The binder covers a surface formed by a helix, neighbouring strands and flanking loops of a NUDIX hydrolase from Piscirickettsiaceae. Nonpolar side chains lie there among charged and polar ones, many of them acidic. All structures and binding changes described here are computed predictions, not experimental observations.

Target sequence: MANQPDWLQQRSAAIPLIIDNDGIKVVLITTKPKKNDNWIFPKGQVELNMTAFDSAAKEAFEEAGVIGQINPVQFDEYQHKKWGGNMSVKVYTLEVSQILDQWPEMRDRHRQIVSLENAIDLVQSVQKNTLIKLKQKHFNTI

Starting binder, a 65-residue minibinder: MRRRYSPEIRARVRRQLGRQIARDPELAREFRAYLREFRRRFPGIDPLFADARFLAQVARRRRAQ

The predicted pose of the binder on its target:
């Protein structure tokens, strides 16, 4: 851990969830530049001296304009190829309590709130299995 | 990151926090202690995230009650 190269730095992601009587919705954002319509759930580098789950909550606030309770138990982990290497991304769920209509990265990103089913179709391929896992666990925890 | 959070976004988050603490002096004291600890632990992070994080915790507690 302590001897990893800078390009292999830890990354974390938050799945911002809205759970109500109609089911589960997910808040998605575009990658930059926003014109490309490449949808993801928020992710970023883990901040120095911050836990991966708190850093994920920070990315959700900055990128998606959501405030919510992060679940500190890691939900999933995926690999993402970028800048010539594989980056491991630790994924946490976040229960949304507020959605801001003005947020830090709103000029750089589109945002939409969609059903979990639609989110699976929309997100980048590396994030699809994580959302499929979430859908399966939701059915199994009744 | 000073320019990361515009004055408009800062005002919006702080107004929401202000509404929670304005009528609750104990919560106001709790937030001030929380902000001091946040700044100590995360000196490089804009403390507006402390406001957002605290708002989320207040919301969670009220749902649990």
């Amino acid at each position: 851990m302590a001897n990893q190269p800078d390009w292999l730095q830890q990354r974390s992601a938050a799945i911002p969830l809205i759970i109500d009587n109609d089911g589960i919705k997910v808040v998605l954002i575009t990658t930059k530049p926003k014109k490309n319509d490449n949808w993801i759930f928020p992710k970023g580098q883990v901040e120095l001296n911050m836990t991966a789950f708190d850093s994920a909550a920070k990315e959700a606030f900055e990128e998606a304009g959501v405030i919510g309770q992060i679940n500190p138990v890691q939900f999933d982990e995926y690999q993402h190829k970028k800048w010539g290497g594989n980056m491991s991304v630790k994924v946490y769920t976040l229960e949304v309590s507020q959605i801001l209509d003005q947020w830090p990265e709103m000029r750089d990103r589109h945002r939409q709130i969609v059903s979990l089913e639609n989110a699976i179709d929309l997100v980048q391929s590396v994030q699809k299995n994580t959302l499929i896992k979430l859908k399966q666990k939701h059915f199994n925890t009744i | 990151m000073r320019r990361r959070y515009s004055p408009e976004i800062r005002a919006r988050v702080r107004r929401q926090l202000g509404r929670q603490i304005a009528r609750d002096p104990e919560l106001a004291r709790e937030f001030r202690a929380y902000l001091r600890e946040f700044r100590r632990r995360f000196p490089g992070i804009d403390p507006l995230f402390a406001d957002a994080r605290f708002l989320a915790q207040v919301a969670r507690r009220r749902r649990a009650q």

Every replacement is in the binder, and each mutant is made from and compared with the running best, initially the starting design.

## Mutant 1

Ile9→Gln changes a helix 1 residue resting on target Gln102, Trp103 and Pro104, while Gln57→Glu changes a helix 3 residue grazing target Gln69. The mutant ranks far worse, and no reliable pose emerges. Losing a nonpolar contact may be responsible, although the added negative charge could also contribute.

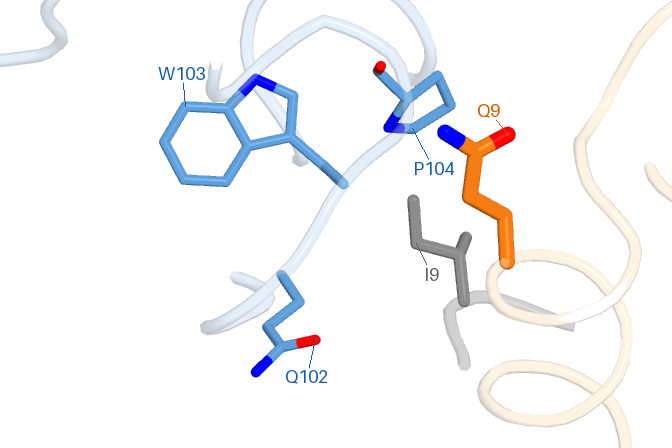
Ile9→Gln beside target Gln102, Trp103 and Pro104, with the old side chain gray, the new one orange and target residues blue. Each close-up shows one of several predicted models, with close polar atoms joined by dashes; some don't hold up in repeat predictions, and the text doesn't count them.

## Mutant 2

In helix 3, Arg53→Gln removes a salt bridge to target Asp54, and Arg60→Ala shortens a side chain lying against target Gln69. This pair is predicted to bind far more tightly and becomes the running best. Gln53 brushes target Asp54, Ala57 and Gly68, Ala60 still meets Gln69, and binder Arg63 gains packing against target Glu95. Smaller side chains may let the helix seat better, though neither replacement can be credited alone.

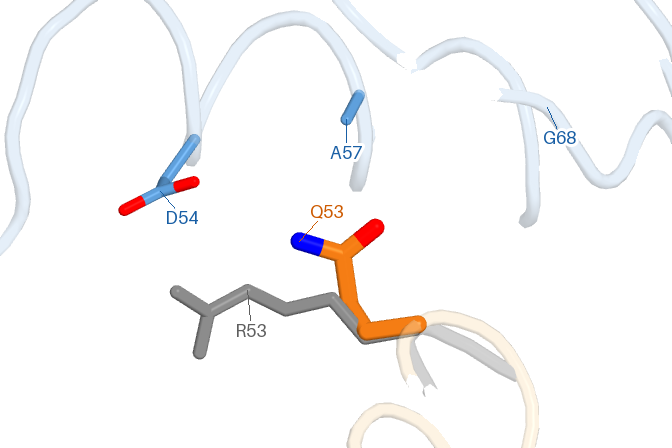
Arg53→Gln with target Asp54, Ala57 and Gly68.

## Mutant 3

Gln16→Asn shortens a helix 1 residue touching target Gln98, and Leu48→His alters a helix 3 residue with only a glancing contact to target Phe61. The result ranks far worse, with no dependable placement of the binder. The modest original contacts do not explain so large a loss.

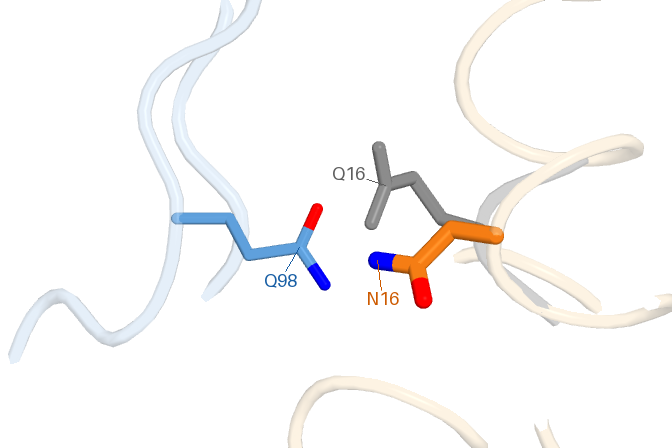
Gln16→Asn near target Gln98, with the mutant overlaid on the earlier design's pose.

## Mutant 4

Ala52→Lys and Ala59→Met both lengthen helix 3 side chains. Ala52 sits against target Phe61 and Ile67, whereas Ala59 only skims target Ser97. Predicted binding is far weaker, and the binder's position is uncertain. A long, charged lysine probably fits poorly in the nonpolar space that alanine occupied.

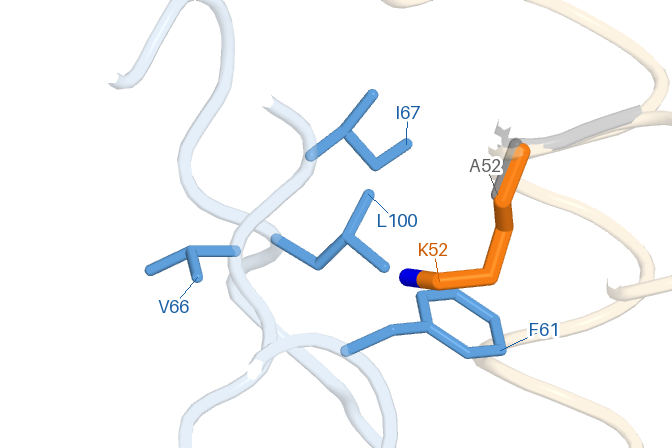
Ala52→Lys overlaid on the earlier design's pose, with target Phe61, Val66, Ile67 and Leu100.

## Mutant 5

Val13→Ala trims a helix 1 contact with target Phe61. Ile45→Lys alters a loop residue nestled against target Glu47, Met50 and Lys58. The mutant ranks worse. Lys45 forms a salt bridge with Glu47 but leaves Met50 and Lys58, while Ala13 and binder Tyr5 both lose Phe61. The new charge pair apparently cannot repay the lost packing.

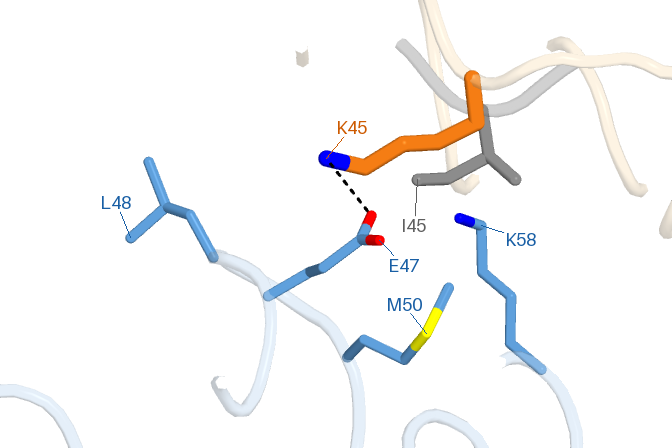
Ile45→Lys with target Glu47, Leu48, Met50 and Lys58.

## Mutant 6

Ile45→Trp enlarges the same loop residue, and Phe49→Asp replaces a helix 3 ring lying across target Ala57, Lys58 and Phe61. Together they are predicted to bind far more weakly, and no convincing pose is found. Aspartate would put charge on a nonpolar patch, and tryptophan may crowd the loop.

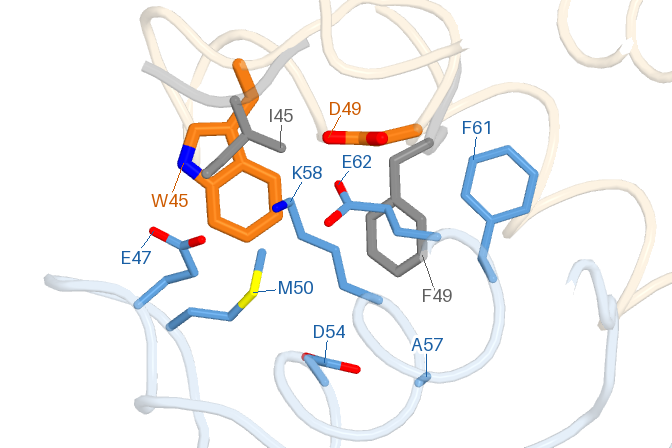
Ile45→Trp and Phe49→Asp overlaid on the earlier design's pose, with target Glu47, Met50, Asp54, Ala57, Lys58, Phe61 and Glu62.

## Mutant 7

Arg2→Pro affects a loop residue with no lasting target contact, while Ala56→Ser adds a hydroxyl where helix 3 meets target Gly68. This mutant ranks far worse. Ser56 touches target Ile67 and hydrogen-bonds to the Gly68 backbone, but binder Arg12 and Arg63 lose packing on target Gln102 and Glu95, respectively. The hydroxyl may disturb a close fit, although an effect of proline on the backbone cannot be excluded.

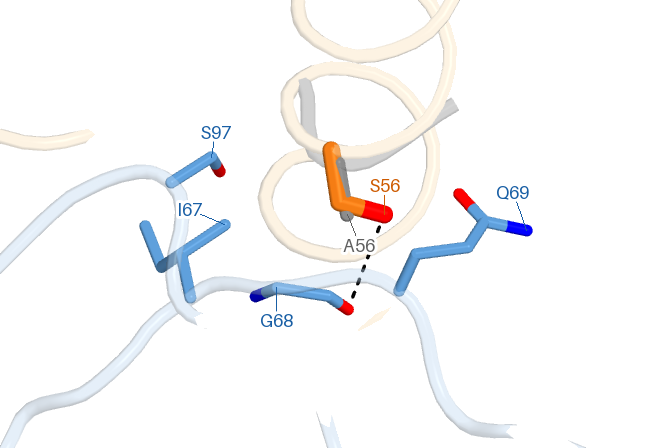
Ala56→Ser with target Ile67, Gly68, Gln69 and Ser97.

## Mutant 8

Arg4→Tyr replaces a loop residue that pairs with target Glu62 but also approaches the like-charged target Lys58. Gln16→His changes the contact with target Gln98. The ranking is essentially unchanged, so the running best stands. Tyr4 finds no stable partner, and His16 grazes target Gln98 and Leu100. Losing both an attraction and a repulsion at position 4 may roughly balance out.

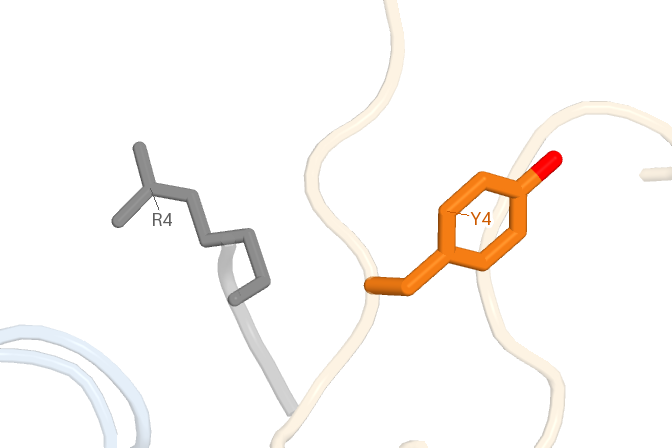
Arg4→Tyr with the old binder overlaid on the new pose, and no target residue near enough to draw.

## Mutant 9

Ile45→Leu reshapes the side chain against target Glu47, Met50 and Lys58, and Ala52→Glu alters the one against target Phe61 and Ile67. Far weaker binding is predicted, without a trustworthy pose. Glutamate is the likelier cause, since both charges have now fared badly at position 52, but leucine's effect is not isolated.

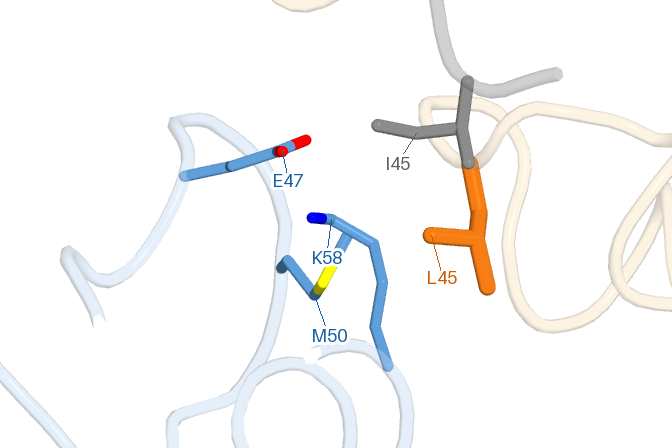
Ile45→Leu with target Glu47, Met50 and Lys58.

## Mutant 10

Arg4→Lys keeps the positive charge near target Glu62 and Lys58, while Gln16→Asp puts a short acid where glutamine met target Gln98. The mutant ranks better and becomes the running best. Lys4 has no consistent contact in this prediction, and Asp16 only brushes Gln98. Binder Arg12 shifts from target Asp101 and Gln102 to Leu100. These contacts offer no clear reason for the gain.

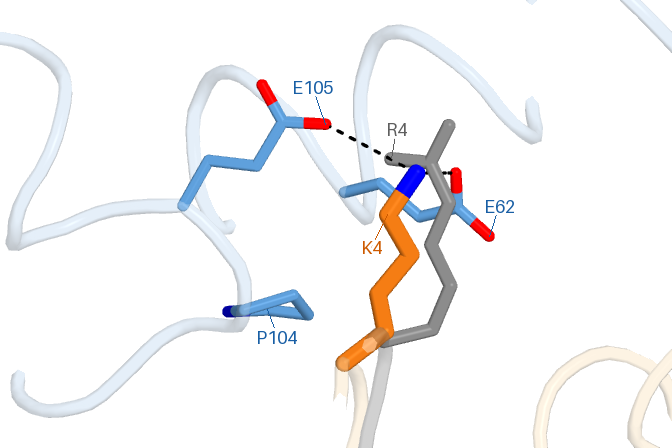
Arg4→Lys with target Glu62, Pro104 and Glu105.

## Mutant 11

Arg2→His changes a loop residue without a regular partner, and Phe49→Trp enlarges the ring on target Ala57, Lys58 and Phe61. The pair is predicted to bind more weakly. His2 remains free and Trp49 keeps the same neighbours, but binder Ile45 loses target Glu47 and binder Gln53 loses a hydrogen bond to target Asp54. The larger ring may displace nearby parts of the binder.

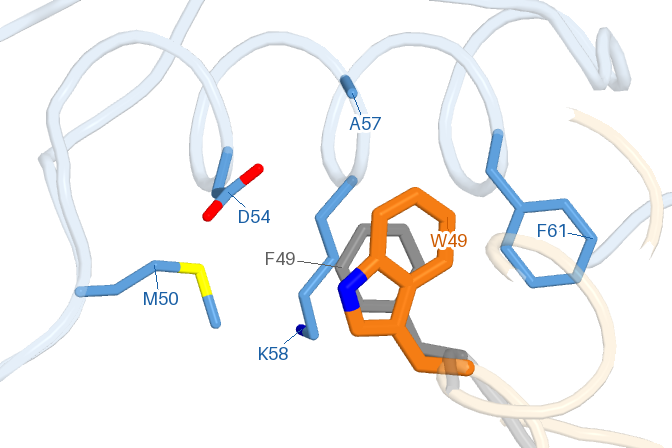
Phe49→Trp with target Met50, Asp54, Ala57, Lys58 and Phe61.

## Mutant 12

Two charges are reversed: Arg41→Glu in helix 2, which lightly touches target Asn49, and Arg63→Glu in helix 3, which forms a salt bridge with target Glu95. The mutant ranks worse. Glu41 holds no contact, and Glu63 lies close to Glu95. Turning an attraction into a repulsion probably explains the decline.

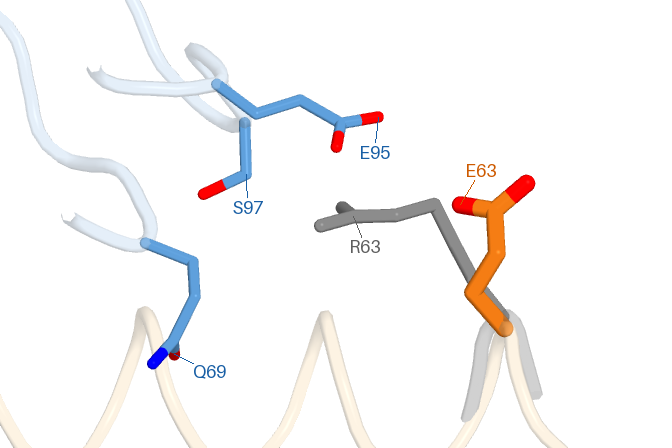
Arg63→Glu with target Gln69, Glu95 and Ser97.

## Mutant 13

Gly18→Ser changes a helix 1 position with no persistent target contact, and Phe42→Tyr adds a hydroxyl to a loop ring resting on target Asn49 and Met50. Tighter binding is predicted, making this the running best. Tyr42 packs against target Met50 and Asp54 and hydrogen-bonds to Asp54 and the Thr51 backbone. Satisfying these polar groups while keeping the ring plausibly drives the gain, though Ser18, still without a partner, might help helix 1 fold.

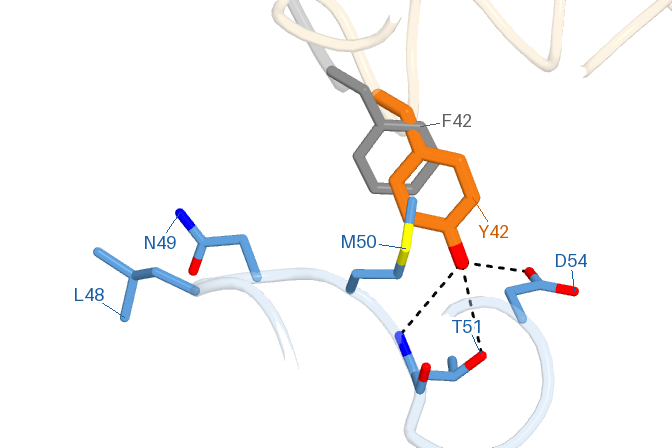
Phe42→Tyr with target Leu48, Asn49, Met50, Thr51 and Asp54.

## Mutant 14

Ile45→Trp adds bulk against target Met50 and Lys58, while Phe49→Tyr adds a hydroxyl to the ring on target Ala57, Lys58 and Phe61. This combination ranks far worse and yields no credible pose. Crowding or an unsatisfied buried hydroxyl could be responsible. Both mutants carrying Trp45 fare this way, but both also alter position 49.

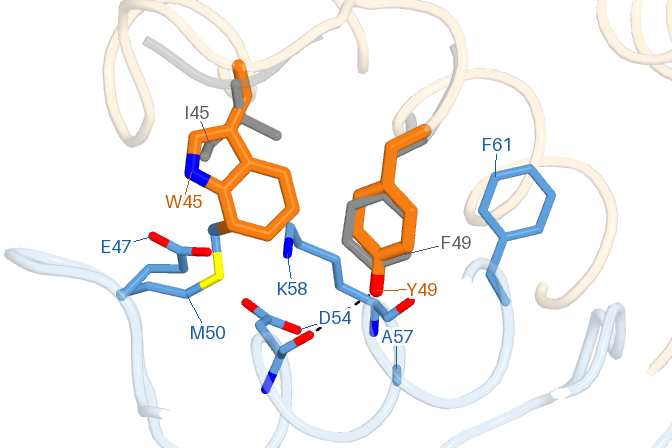
Phe49→Tyr and Ile45→Trp with target Glu47, Met50, Asp54, Ala57, Lys58 and Phe61.

## Mutant 15

Phe49→Ile exchanges that ring for a branched side chain, and Ala60→Lys lengthens the residue against target Gln69. The mutant is predicted to bind more weakly. Lys60 gains a salt bridge with target Glu95, but binder Arg63 stops packing there. Ile49 keeps target Lys58 and Phe61 while losing Ala57, suggesting that it covers the patch less fully than phenylalanine.

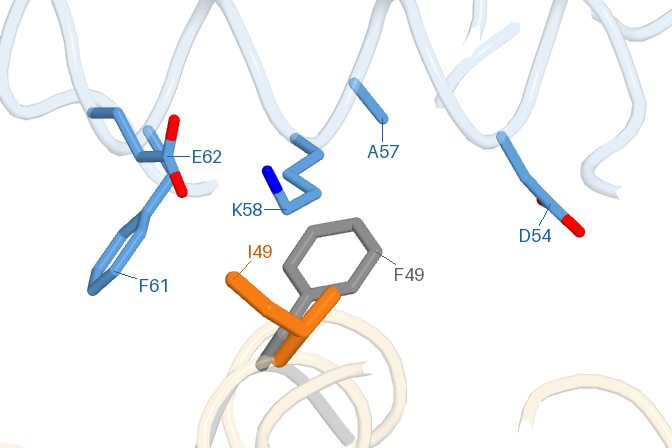
Phe49→Ile with target Asp54, Ala57, Lys58, Phe61 and Glu62.

## Mutant 16

Ile9→Leu reshapes the contact with target Gln102, Trp103 and Pro104, and Ala59→Gln extends the residue skimming target Ser97. The mutant ranks about level with the running best, which is kept. Leu9 settles on target Phe61 and Pro104, and Gln59 hydrogen-bonds to target Ser97 and Gln98. Binder Arg12 meanwhile loses its contacts with target Gln98 and Leu100, so gains and losses may cancel.

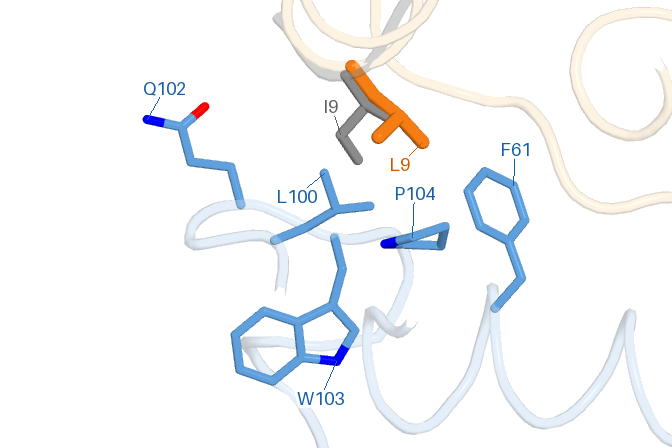
Ile9→Leu with target Phe61, Leu100, Gln102, Trp103 and Pro104.

## Mutant 17

Tyr5→Arg replaces a loop ring that lies against target Phe61, Glu62 and Pro104 and hydrogen-bonds to Glu62. Ala59→Ile enlarges the residue beside target Ser97. The mutant ranks far worse. Ile59 packs against Ser97, but Arg5 makes no lasting contact and binder Lys4 loses a salt bridge it now has with target Glu62. Removing the tyrosine probably loosens this end of the interface.

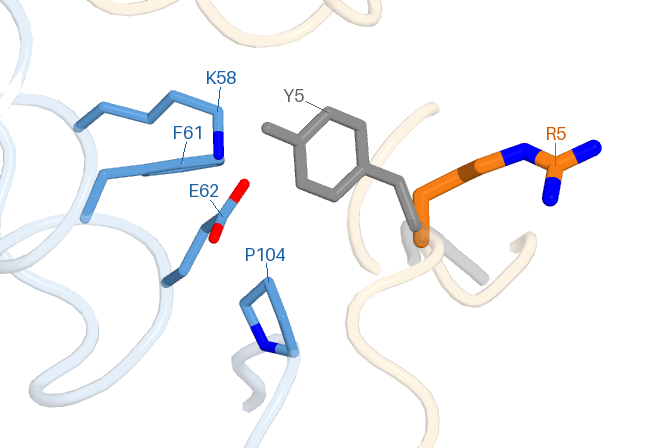
Tyr5→Arg with target Lys58, Phe61, Glu62 and Pro104.

## The final design

The overall best is mutant 13, which is predicted to bind far more tightly than the starting design. It carries Arg4→Lys, Gln16→Asp, Gly18→Ser, Phe42→Tyr, Arg53→Gln and Arg60→Ala.

Final sequence: MRRKYSPEIRARVRRDLSRQIARDPELAREFRAYLREFRRRYPGIDPLFADAQFLAQVAARRRAQ

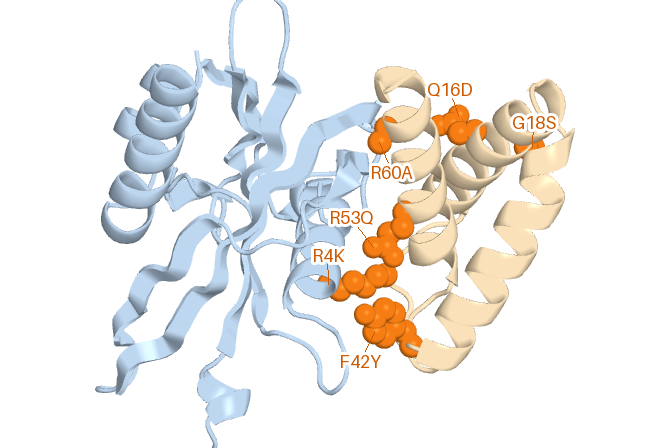
The whole final complex, with the target pale blue, the binder pale orange and side chains that differ from the start as orange spheres.

## What the target wants

Because replacements came in pairs, preferences at single positions remain inferences. The predictions favor nonpolar cover around target Phe61, supplied by binder Tyr5, Val13, Phe49 and Ala52. Beside this core, they favor an aliphatic residue at binder position 9 against target Pro104, and isoleucine at 45 against target Met50 and Lys58. Along the target's Ile67–Gln69 strand, they favor alanine at binder positions 52, 56 and 60.

Favored polar contacts surround this packing. Binder Tyr42 and Gln53 hydrogen-bond to target Asp54, and Tyr5 to target Glu62. Binder Arg63 pairs with target Glu95, and in the final model Lys4 pairs with target Glu62 and Glu105.

The predictions argue against charge at binder positions 45, 49 and 52, an acid at 63, and giving up Tyr5 or Phe49. A new salt bridge or hydrogen bond does not improve the ranking in the mutants where existing packing is lost along the way.